Tuning a minibinder against a DUF1883 protein

The starting design is a 92-residue minibinder that lays three helices against a largely loop-built surface of a DUF1883 domain-containing protein from a Calditrichota bacterium. All structures are predicted, and every binding outcome is computed from them, not measured.

Target: MKYLHYHFNLKSNNVVQVDLKSPAYIRLLNEEHYRAYREGKQYRFFGGLAESSPANIKPPHKGEWHLCIDLSGRDGELGATVHIIQEVASTRKQSKSKKRK

Starting design: NKLLKKFDFEFDPNMSAEELYEKFMEAIDKLEDFWEEISKEKGYTYDEQVELFYPKNFELRERLLKAIRNNDEKEMEKTKKEFDELIKKVQQ

Structure prediction before any mutation:
């Protein structure tokens, strides 16, 4: 089975952003389950079918992750651009004067 | 460290969202490092780690982040206490 593969060390505040050419399965796997995935054995992953782009996925915890992108027998073109972005406090409306009350 | 007794998130009403987020991420890093050590020490499989910790930890992280963004001190305290309960539970 054809697949795209990326290997990341992800921090707790990282988000994996994927731009897809066609709908595809996006899978985050630990080392053990990535080996199972490659070998065609039973495996566990986080993620699923992404029907639109961009697709954002957060790892359940920090550490080493394998991102695998495959069509799982679906029609389409296997192609992706992957960015690691950071979650931020990002609340413009949180700014307020620090008055004592 | 050996033992984490509480979620190490200290805050006050005068902190900015950015300061609160930094404290939150420091606390999360400590908790996740502690969990990794505990899991190795107890010999937990990854499936057990998922059952015992990761979904609840992720839920609480998202709740606390929302509370920080809303400057909701009451929810910050409540979520901190629920983190404390998780820390205690996973050591039993």

On the binder's first helix, D29 and D33 pair with target K62. On the second, Y46 and D47 meet target R44, F46 and H61. The third runs past target H61 and K58 to E87, V88 and A89. Each candidate makes swaps in the template, the best binder so far.

What does N14L/M25A do, when N14 has no steady contact and M25 rests against target S12 and N13? Predicted binding is reduced. L14 reaches target R100, but A25 only grazes N13, so lost packing may outweigh the new contact.

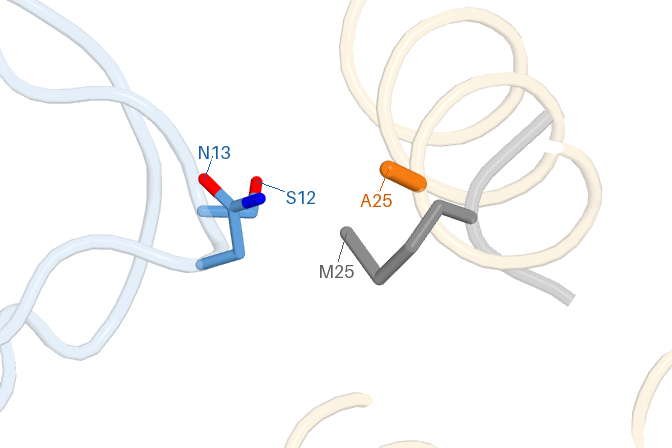
M25A beside target S12 and N13, with the old side chain gray, the new one orange and target residues blue. The close-ups each come from a single predicted structure, whose polar contacts are dashed; the text counts only contacts that most of the models share.

How about N14H/R61M, changing the same loop position and an arginine that hydrogen-bonds to the backbone of target S12? Again predicted binding is reduced, and no reliable pose emerges. Methionine cannot supply that bond, a plausible cause, though the swaps are not separated.

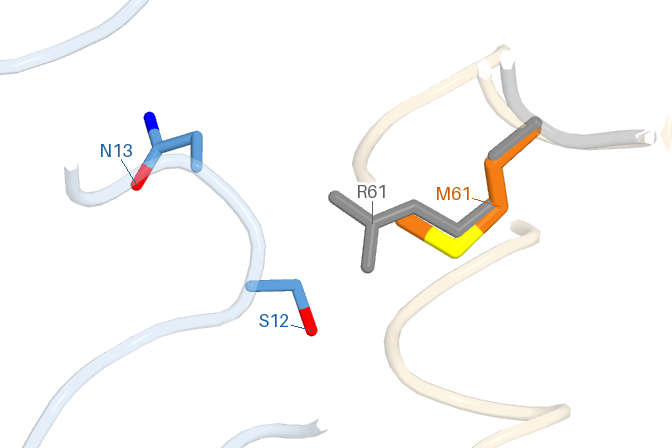
R61M laid onto the template's pose, near target S12 and N13.

Binder Y21 hydrogen-bonds to target E87 and touches A89, while E51 has no steady partner. What follows from Y21V/E51D? Predicted binding is improved, making this the template. V21 nestles against target V88 and A89, and D51 forms a salt bridge with target R44. The compact valine, the shorter acid or both may fit better.

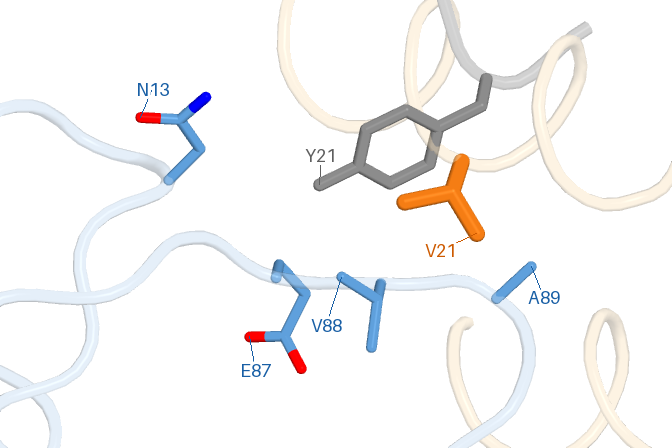
Y21V among target N13, E87, V88 and A89.

What comes of A17K/N57K, whose old residues merely brush target A89 and P60, respectively? Predicted binding is greatly improved, and both swaps carry forward. K17 still only brushes A89, but K57 hydrogen-bonds to the P60 backbone, suggesting that lysine's longer reach matters there.

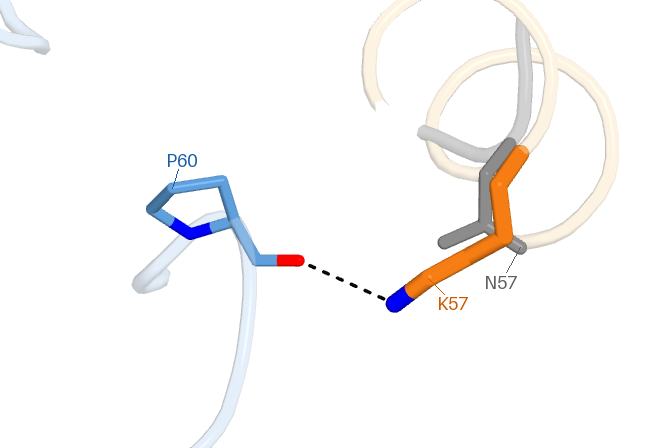
N57K beside target P60.

Binder R61 now bonds to the target's S12 backbone and pairs with E87, close to K58. How does R61K fare? It reduces predicted binding. Lysine keeps the backbone bond but loses the salt bridge; arginine's broader tip probably serves both partners better.

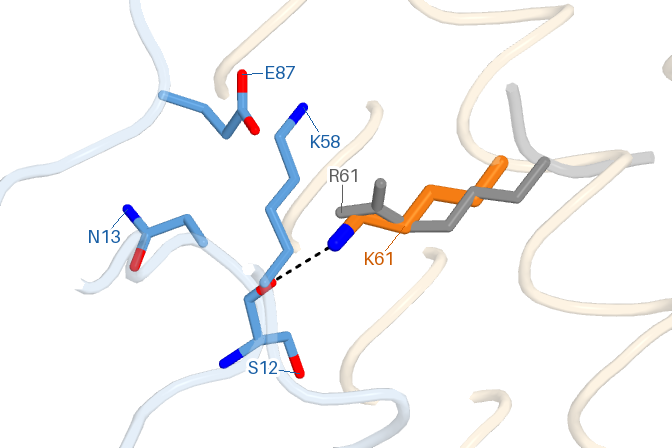
R61K among target S12, N13, K58 and E87.

What happens when F58W enlarges the ring lying against target K58? Predicted binding is sharply reduced, with no dependable placement of the binder. Tryptophan may be too bulky here.

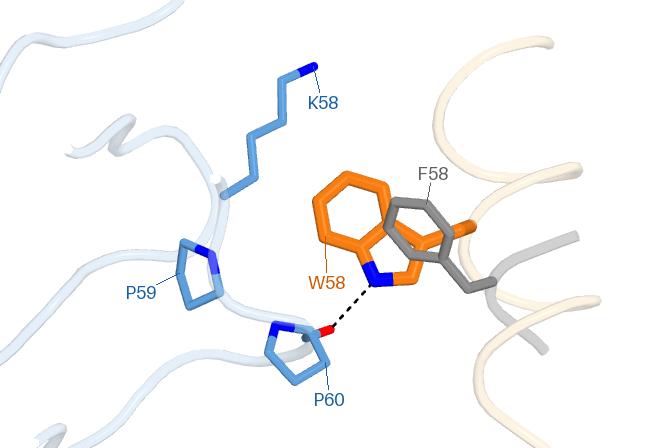
F58W beside target K58, P59 and P60.

Binder E18 leans on target A89, and D51 pairs with target R44. Where does E18K/D51V lead? To greatly reduced predicted binding and an uncertain pose. Valine cannot keep the salt bridge, though the charge reversal at 18 may also contribute.

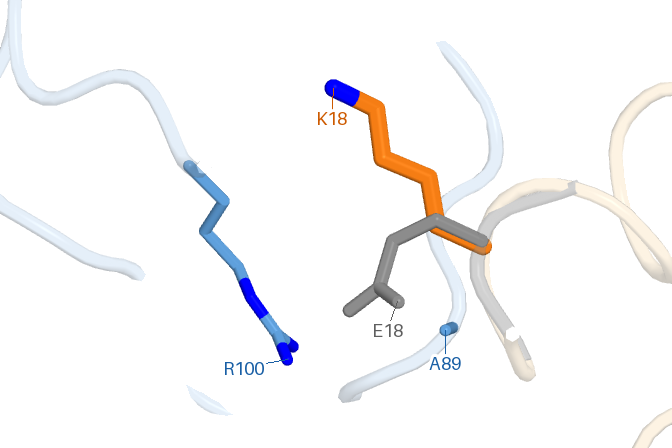
E18K laid onto the template's pose, near target A89 and R100.

What of K17E/F58D, where K17 skims target A89 and F58 lies against target K58? Predicted binding is much reduced. E17 packs against target A89 and bonds to the S90 backbone, while D58 scarcely reaches target P60. A short, charged side chain may be costly at 58, but neither swap is tested alone.

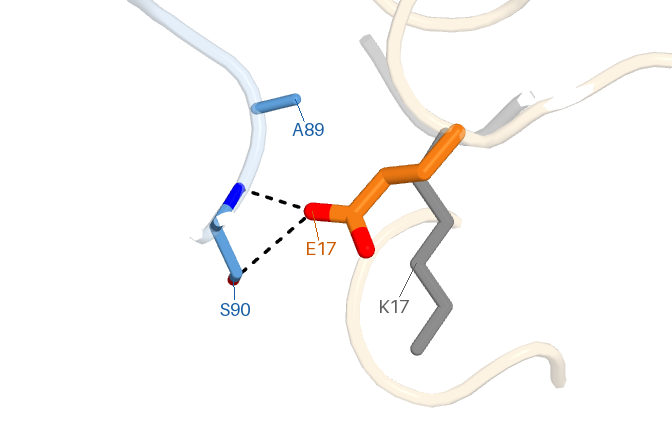
K17E beside target A89 and S90.

Binder D33 pairs with target K62, and L65 rests on target E87. What does D33F/L65A bring? A large reduction in predicted binding, with the pose unresolved. Removing a salt bridge, trimming a packing side chain or both could explain it.

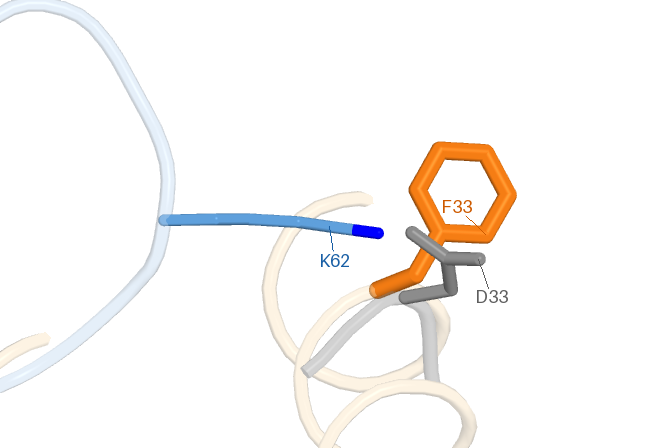
D33F laid onto the template's pose, near target K62.

How does D51K fare, replacing an acid paired with target R44? Predicted binding is strongly reduced, and the binder finds no convincing position. Lysine likely turns attraction to R44 into repulsion, consistent with the earlier candidates that favor aspartate here.

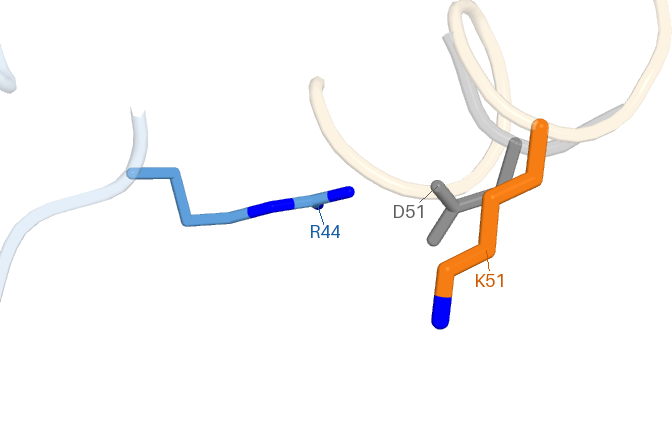
D51K laid onto the template's pose, near target R44.

Binder I28 grazes target S12, while Y46 packs against target N30 and H61 and hydrogen-bonds to the latter. What results from I28T/Y46M? Predicted binding is greatly reduced, without a reliable pose. Losing tyrosine's ring and hydroxyl seems the likelier cause, although threonine could also unsettle the first helix.

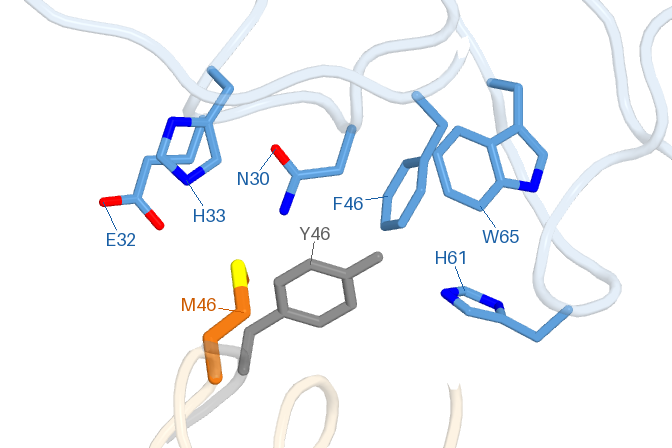
Y46M laid onto the template's pose, among target N30, E32, H33, F46, H61 and W65.

What if F58Q puts an amide in place of the ring against target K58? Predicted binding is essentially unchanged. Q58 lightly touches target K58, P59 and P60. The ring thus appears dispensable, and neutral glutamine may avoid both tryptophan's bulk and aspartate's charge.

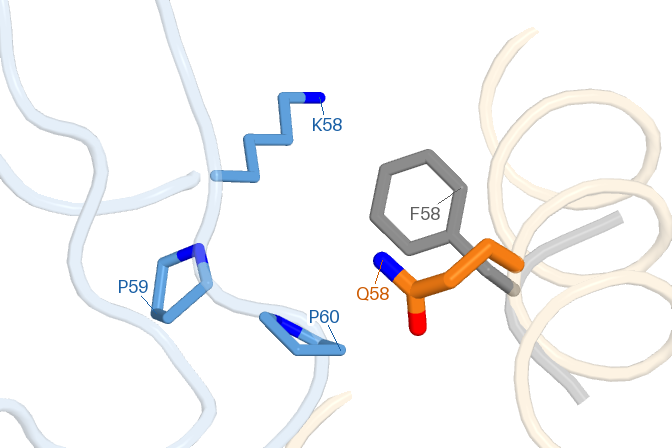
F58Q beside target K58, P59 and P60.

Binder D47 bonds to target H33 and pairs with R44; binder R69 pairs with target E87 and bonds to the V88 and A89 backbone. What does D47L/R69H do? It greatly reduces predicted binding, leaving the placement uncertain. Two polar networks are presumably disturbed, and this candidate cannot show which matters more.

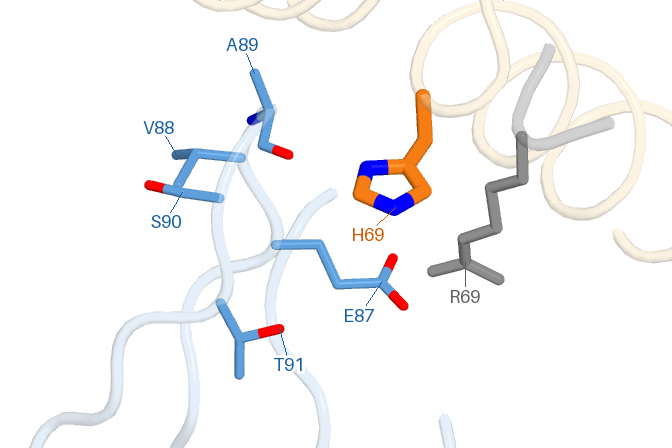
R69H beside target E87, V88, A89, S90 and T91.

Binder P55, in the third helix, has no steady target contact. What is the effect of P55L? Predicted binding is improved, and this becomes the template. L55 just reaches target R44 and F46, and binder F58 gains packing against target P60. These modest contacts hardly explain the gain; removing proline may also steady the helix.

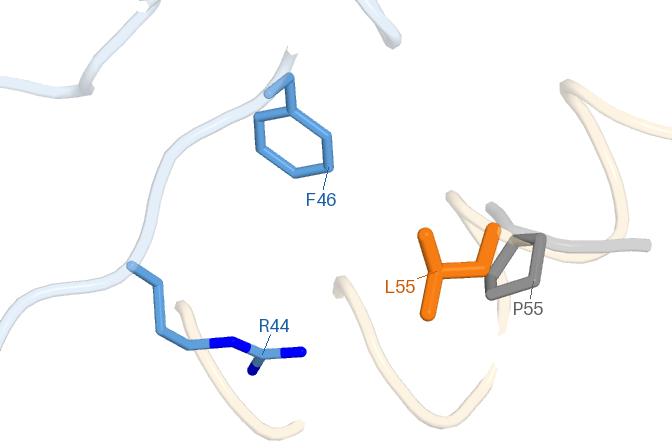
P55L beside target R44 and F46.

How does R69I fare, given the arginine's bonds to target E87, V88 and A89? It leaves predicted binding about unchanged. I69 simply packs against A89, which may compensate, along with removing a positive charge near target K58. This casts suspicion on D47L in the earlier pair, though histidine at 69 could carry its own cost.

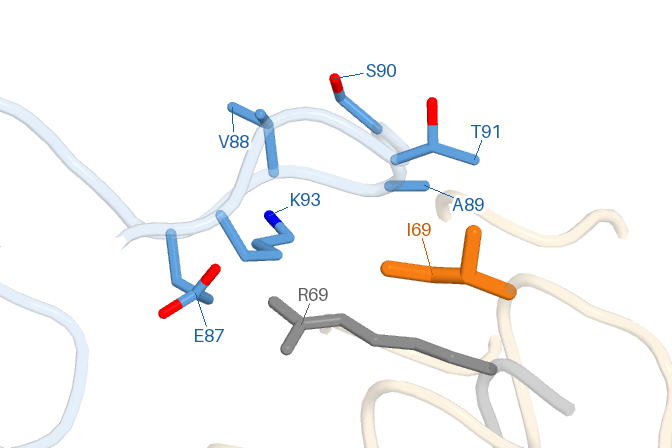
R69I beside target E87, V88, A89, S90, T91 and K93.

Binder E62 pairs with target K58 near target E87, while N71 has no steady contact. What comes of E62Q/N71R? Predicted binding is heavily reduced. Q62 still touches K58 but offers a hydrogen bond in place of the salt bridge, and R71 finds no lasting partner. The lost charge pair is the likelier cause, though it is not isolated.

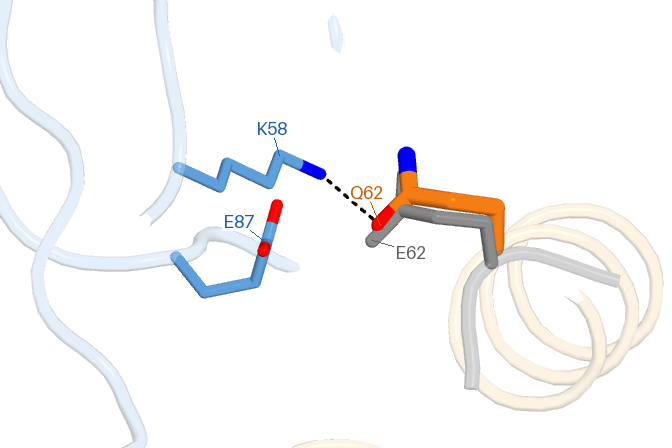
E62Q beside target K58 and E87.

The best design overall carries A17K/Y21V/E51D/P55L/N57K, with a confidently modelled interface and predicted binding greatly improved over the start.

Final design: NKLLKKFDFEFDPNMSKEELVEKFMEAIDKLEDFWEEISKEKGYTYDEQVDLFYLKKFELRERLLKAIRNNDEKEMEKTKKEFDELIKKVQQ

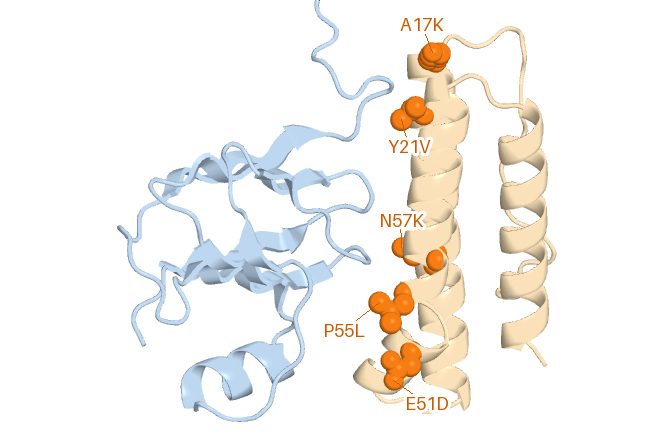
The final complex, with the target pale blue, the binder pale orange and side chains that differ from the start as orange spheres.

The predictions favor a binder that meets this target's positive residues with acids: D29 and D33 for target K62, D47 and D51 for target R44, and E62 for target K58. They also favor long hydrogen-bond donors, with K57 reaching the target's P60 backbone and R61 linking target S12 and E87. Packing in the best design comes from V21 against target A89, M25 against N13, Y46 against H61 and L65 against E87, with leucine preferred over proline at binder position 55. Single swaps support the choices at 51, 55 and 61; the rest are inferred from paired swaps or contacts.

Binder position 58 tolerates glutamine, and 69 tolerates isoleucine. The predictions argue against lysine at 51 or 61 and tryptophan at 58, and more tentatively against aspartate at 58, removing the paired acids or cutting packing residues down to alanine.